# Fitting a nanobody to an ester cyclase

How can a binder cover exposed hydrophobic side chains while satisfying the charges and backbone groups beside them? This site on a Microbacteriaceae ester cyclase posed that problem across a helix, neighboring strands and a polar loop. All structures and binding outcomes here came from prediction rather than measurement.

Target sequence: MSDEENFELVRRFNQVPGKDLSVLDELVAPDFVVHGGNGLEVRGRESWRQFLLTAGEQFQGEDVESGIDELIGNGDLVAERWWIRTPVGIRRGITLHRVADGKLQEDWVVFEDIPADGATPPAAAS

Starting nanobody: QVQLVESGGGLVQPGGSLRLSCAASGIFDIILLAGWYRQAPGKQRELVARSNYFGGTKYADSVKGRFTISRDNDKSTVYLQMNSLKPEDTAVYYCNIHTYSREENSFDESWGQGTQVTVSS

This is the structural model for those sequences.
Amino acid sequence: MSDEENFELVRRFNQVPGKDLSVLDELVAPDFVVHGGNGLEVRGRESWRQFLLTAGEQFQGEDVESGIDELIGNGDLVAERWWIRTPVGIRRGITLHRVADGKLQEDWVVFEDIPADGATPPAAAS
Amino acid sequence: QVQLVESGGGLVQPGGSLRLSCAASGIFDIILLAGWYRQAPGKQRELVARSNYFGGTKYADSVKGRFTISRDNDKSTVYLQMNSLKPEDTAVYYCNIHTYSREENSFDESWGQGTQVTVSS
């Protein structure tokens, strides 16, 4: 597959949370694995579907926005630099996607959390 | 398996405050979703507040601006700060937590036993 075809697959994958999860059958392999950082390791497309059912609203909703800053392709690999803004701060990360047979096969995720400024009120002046 | 210990309920006058706590223990790596529901006599259980994996929150319209959900991940504990309490807030409050275990590649949902909150004029 071309880099642009792989990029479109990644863009579609990022849009799945909070939506029709049946599209995962088109996007990821049955044995898809996410190495998700902070102890998250989800093995299998059906387990990933369950993760999204449990946590899907985290990626959708009026308090959450996200974006992709860069996609870089090399053969079967796509590196994605991304961010998510939430009420508690910004998560920024990089995901390496492995693609085969027109489907995502494996994701390796690293990220950092940057807390929101000003969450603690000033000490009482009075 | 995940066990929940709820505390902090009681009797309070209108305008008062209470803080509910829900401590989770057992075999899990991640709390994916945590929330508080309530059930008044003769009514169905309803969502009060929910906190997701990224810290986003959702509140019932009737409690917005008065109640605040928070969590302490180091203690695996979820809190509900209830301010400006009204008689309509009288209910049994239930903690609900969804967890993930990496070793078992499994997801669990757990409910607390409930704690009574009574706001009496």

Numbering ran sequentially along each chain, without an antibody scheme. Initially, the nanobody's CDR1 touched target L40, F51 and T54, while CDR2 met target E57 to F59 and R91. CDR3 lay along the target's L40 to R43 strand and the adjacent helix.

## The strand edge and the polar loop

Trial 1 combined L33Y and Y100N. Against the target, this variant was predicted to perform far worse than the starting design. Binder L33 had grazed target T54 and E57, while binder Y100 had covered target L40, E41 and V42 and hydrogen-bonded to the E41 backbone. Asparagine may have covered too little, but no reliable pose emerged, and either swap could have been responsible.

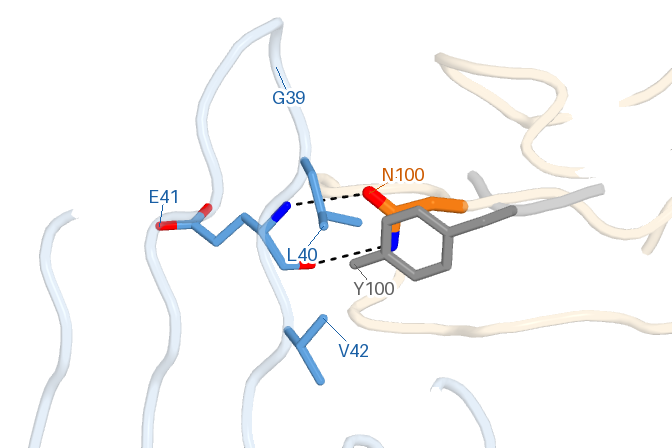
Y100N near target G39 to V42, with the old side chain gray, the new one orange and target residues blue. These views use one predicted model apiece and draw its polar contacts as dashes; some don't hold up in repeat predictions, and the text doesn't count them.

Trial 2 tried Y53E on the target: a probable improvement, which became the running best. The tyrosine had only brushed target N38, Q58 and R91. Glutamate hydrogen-bonded to N38, bonded to Q58 through its own backbone and formed a salt bridge with R91. These polar gains plausibly outweighed the packing lost between binder I30 and target L40, and between binder F54 and target Q58.

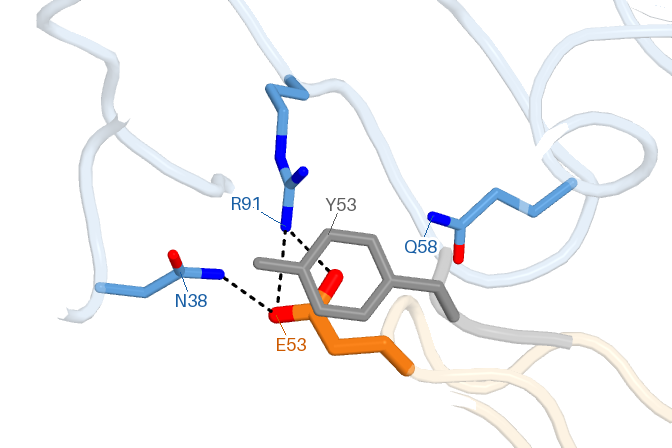
Y53E near target N38, Q58 and R91.

## The helix face and its flanks

Trial 3 paired L32T with F107L. The variant seemed, in prediction, to bind far less strongly than the running best. Binder L32 had rested on target F51 and T54, and binder F107 on target V42, S47, Q50 and F51. Both swaps shrank side chains around F51, possibly uncovering it, though the complex could not be modelled with confidence.

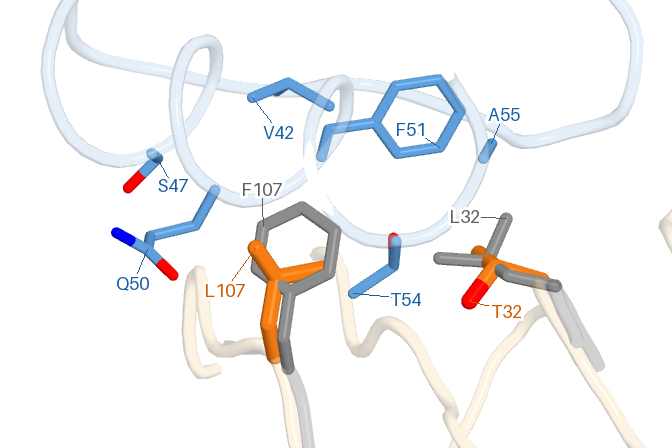
F107L and L32T near target V42, S47, Q50, F51 and T54.

Trial 4 introduced Y100F and D108E. This variant was predicted to outperform the running best, and both swaps were kept. Without the hydroxyl, binder F100 lost the bond to the target E41 backbone but still covered target L40, E41 and V42. Binder position 108 made no lasting contact before or after. The contacts did not explain the gain.

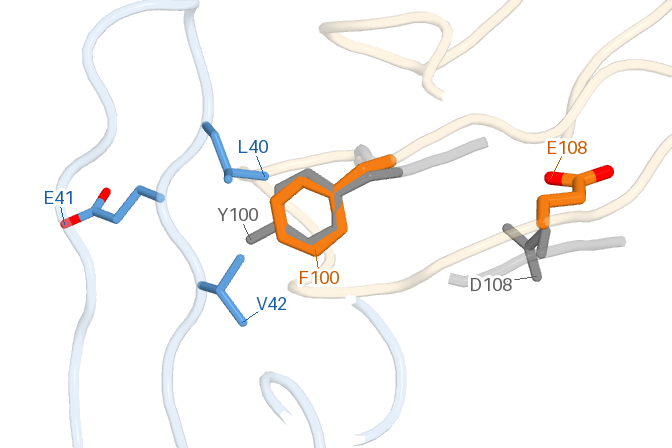
Y100F and D108E, with target L40, E41 and V42.

Trial 5 tested E53Q with F107Q: probably a large impairment. Glutamine removed the charge that binder E53 had offered target R91, and replaced the binder ring lying against target F51 with a polar amide. No dependable pose was found, and the two effects could not be separated.

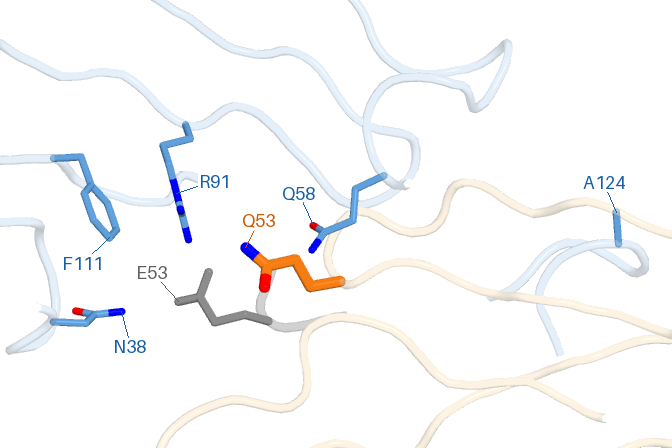
E53Q near target N38, Q58, R91 and F111.

Trial 6 made the swap R102S. The modelled variant appeared to bind more strongly than the running best and replaced it. Arginine had stretched over target G39, L40 and E41, bonding to the G39 backbone. Serine bonded to the target E41 backbone instead and kept a main-chain bond to target R43. A short hydroxyl side chain may have suited this strand edge because it had less flexibility to lose.

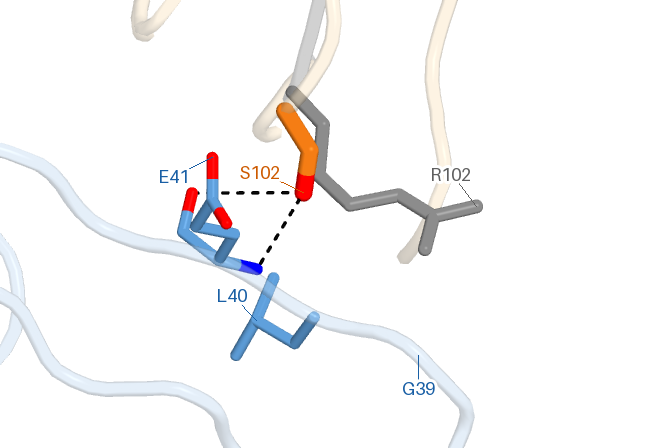
R102S near target G39, L40 and E41.

Trial 7 combined F54Y and N105V. Predicted performance fell far below the running best, with no trustworthy pose. Binder F54 had nestled among target residues including F59 and R91, and binder N105 had hydrogen-bonded to target S47 and the R43 backbone. Valine's side chain could not make those bonds, while the effect of the added tyrosine hydroxyl remained unknown.

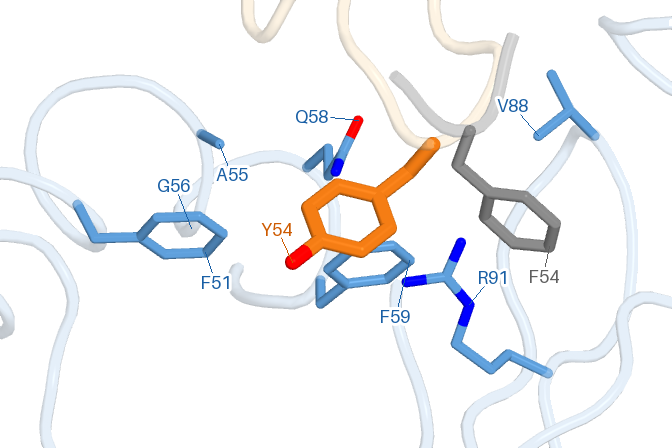
F54Y, laid onto the earlier design's pose, near target A55, Q58, F59 and R91.

## CDR2 and CDR3 across the site

Trial 8 tried G56A: a probable wash, so it was not kept. Glycine had skimmed target V88, whereas alanine's methyl group reached target F59. That small hydrophobic contact apparently added little by itself.

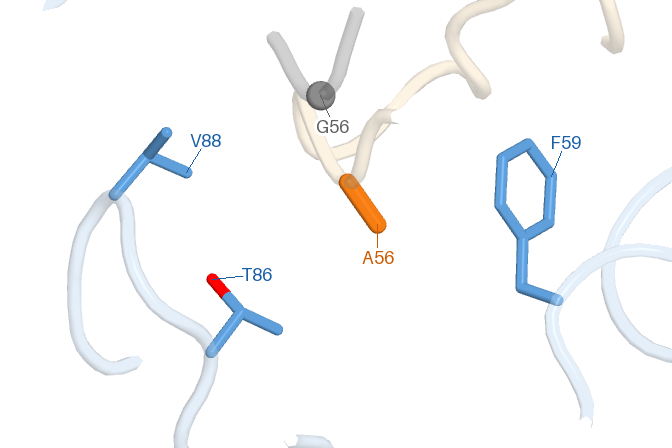
G56A near target F59, T86 and V88.

Trial 9 joined E53F to S102R. Computed binding looked far weaker than for the running best, and the pose was unresolved. Phenylalanine could not reproduce glutamate's side-chain bonds to target Q58 and R91, and arginine removed the serine hydroxyl that had met the target E41 backbone. Either loss could have contributed.

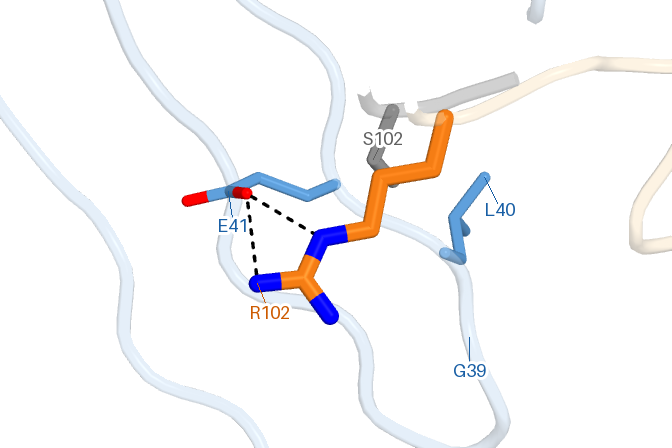
S102R near target G39, L40 and E41.

Trial 10 brought together E53Y, G55D and G56A. Against the target, the variant was predicted to do better than the running best, and all three swaps carried forward. Binder Y53 gave up the salt bridge but lay against target A55 and R91, with a backbone-to-backbone bond to A55 and a hydrogen bond to R91. The swap also removed a negative charge near target D113.

Binder D55, like the glycine before it, hardly reached target V88, while binder A56 met target F59. Binder I30 and L33 gained contacts on the helix as H98 lost its own. No single swap could be credited, and tyrosine's return suggested that the preference at position 53 depended on its surroundings.

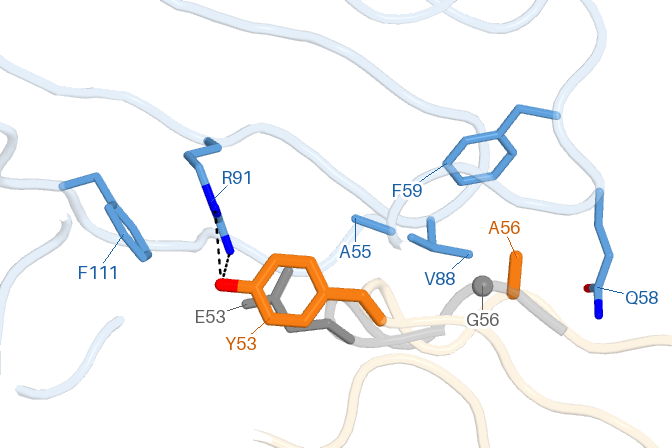
E53Y and G56A near target A55, Q58, F59 and R91.

Trial 11 tested Y53F, F100Y and S102R: probably a large setback. Binder F53 lost the bonds to target A55 and R91 and touched target L40 instead. Binder Y100 regained its bond to the target E41 backbone but left target L40 and F51, while binder R102 bonded to target G39 again. Restored backbone bonds apparently could not offset the combined losses.

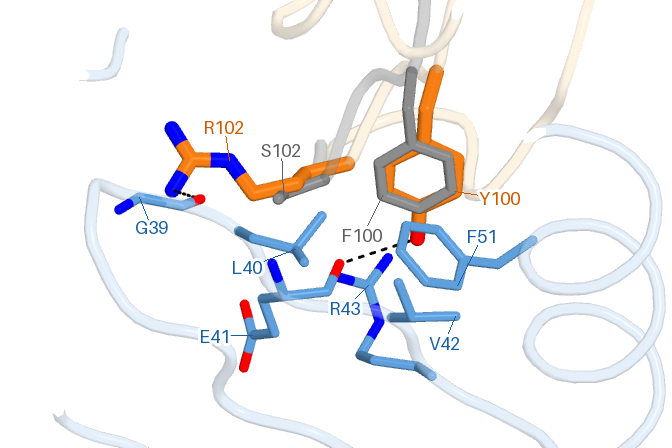
F100Y and S102R near target G39 to R43 and F51.

## Where helix meets strand

Trial 12 made the swap F107W. The variant seemed, by computation, to bind far less strongly than the running best. Tryptophan touched the same target residues, S47, Q50 and F51, but binder Y53 lost its hydrogen bond to target R91. The larger ring may have disturbed the fit, although the contacts did not clearly explain so large a drop.

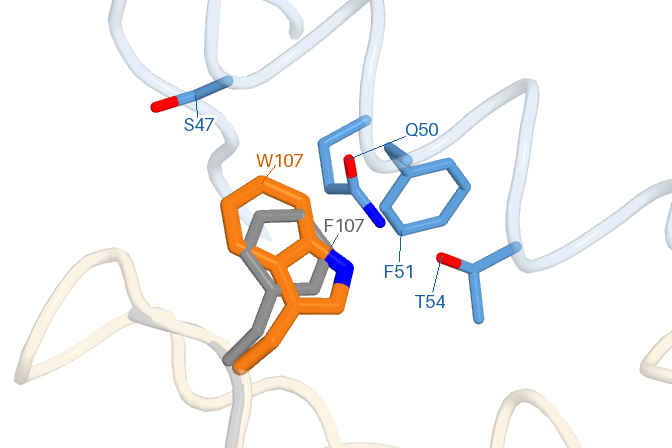
F107W near target S47, Q50, F51 and T54.

Trial 13 introduced D29G. Its predicted performance was far worse than that of the running best. Aspartate had leaned on target L40, whereas glycine held no steady contact. Binder I30 also left target F51, and binder L33 and N52 lost contacts with target E57. Despite some new contacts elsewhere, glycine may have made CDR1 too flexible.

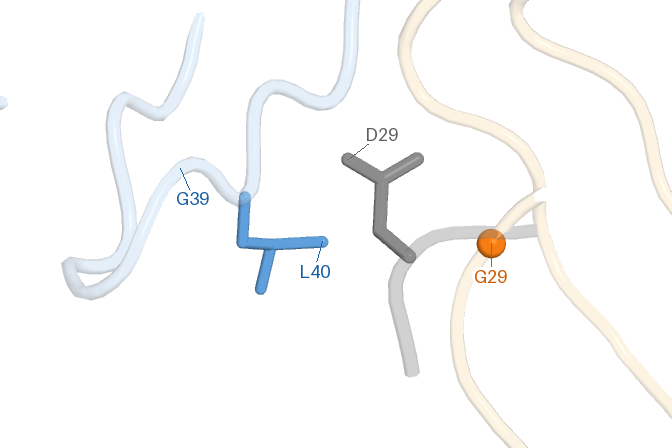
D29G near target G39 and L40.

Trial 14 tried N105V alone: probably a severe impairment, without a credible pose. Valine removed the amide that had linked the target R43 backbone and S47, suggesting that this bridge from strand to helix mattered. This swap could have sufficed to explain trial 7.

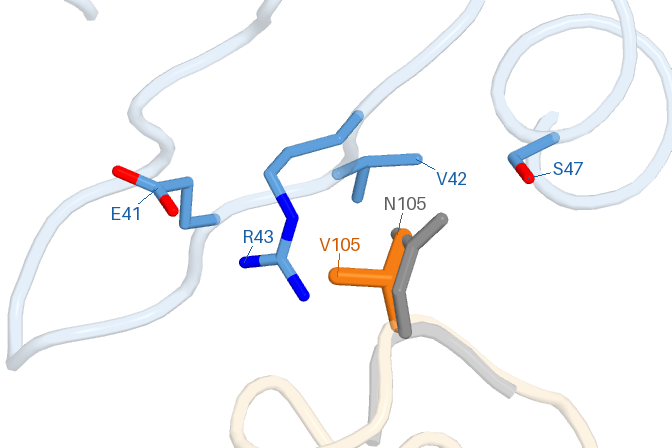
N105V, laid onto the earlier design's pose, near target E41, V42, R43 and S47.

Trial 15 tested L32F. Modelled binding appeared far weaker than for the running best. Leucine had fitted against target F51 and T54, but phenylalanine sat on T54 and A55, and the pose shifted. Target E57 lost its contacts with binder L33 and N52 and its salt bridge with binder R50. The ring was probably too bulky for the original fit.

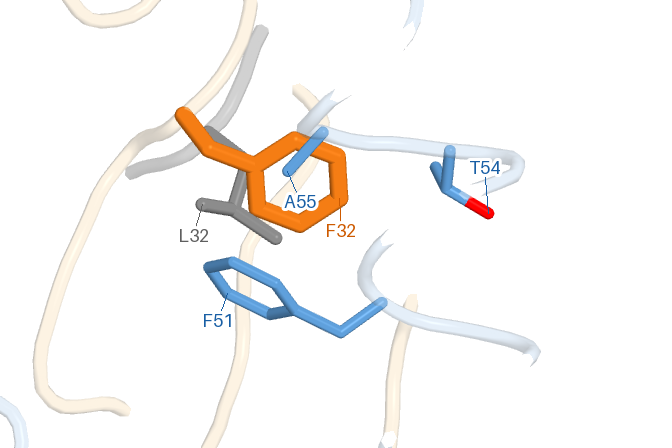
L32F near target F51, T54 and A55.

## The CDR2 tip

Trial 16 introduced Y53W. The variant was predicted to perform on par with the running best, which stayed in place. Tryptophan kept the backbone bond and packing with target A55, and exchanged contact with target R91 for target F51 and F111. Added hydrophobic contact may have balanced the lost hydrogen bond.

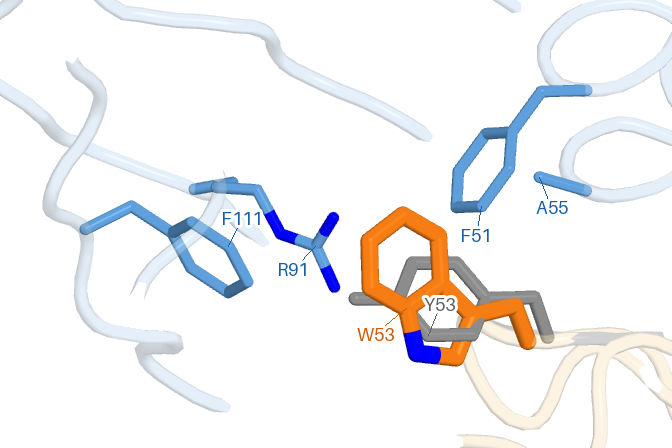
Y53W near target F51, A55, R91 and F111.

Trial 17 tried F54I: probably a wash, and it was not adopted. Isoleucine still touched target F59 and R91, trading target A55 for I84. A branched hydrophobic side chain could apparently stand in for the ring.

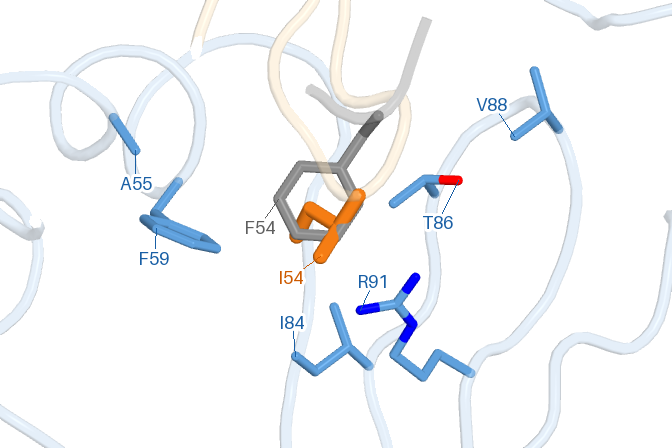
F54I near target A55, F59, I84 and R91.

## The whole interface

The overall best came from trial 10 and was predicted to bind far better than the start. It carried G55D, G56A, Y100F, R102S and D108E, with the original tyrosine back at position 53.

Final nanobody: QVQLVESGGGLVQPGGSLRLSCAASGIFDIILLAGWYRQAPGKQRELVARSNYFDATKYADSVKGRFTISRDNDKSTVYLQMNSLKPEDTAVYYCNIHTFSSEENSFEESWGQGTQVTVSS

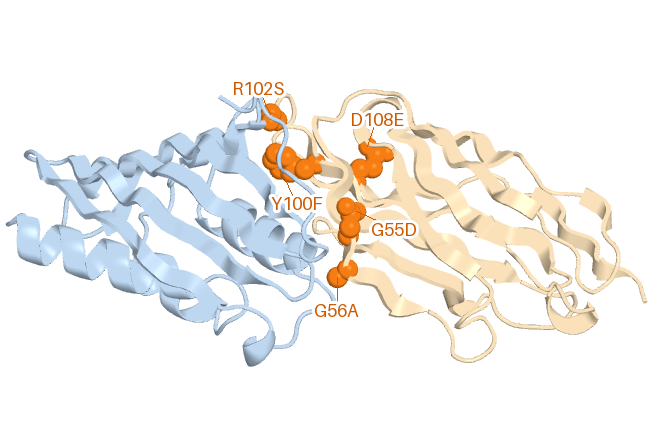
The final complex, with the target pale blue, the binder pale orange and side chains that differ from the start as orange spheres.

The predictions favored closely sized hydrophobic side chains around target F51, supplied by binder L32, F100 and F107. Along the strand edge, they favored compact hydrogen-bonding groups: binder S102 for the target E41 backbone, and binder N105 for target R43 and S47. Binder D29 rested on target L40, and binder R50 paired with target E57, although R50 was never varied.

The CDR2 tip was more permissive. Position 53 accepted tyrosine or tryptophan, and glutamate in an earlier background, while position 54 accepted phenylalanine or isoleucine against target F59 and R91. The predictions argued most directly against larger rings at binder positions 32 and 107, glycine at 29, and replacing the amide at 105 with valine.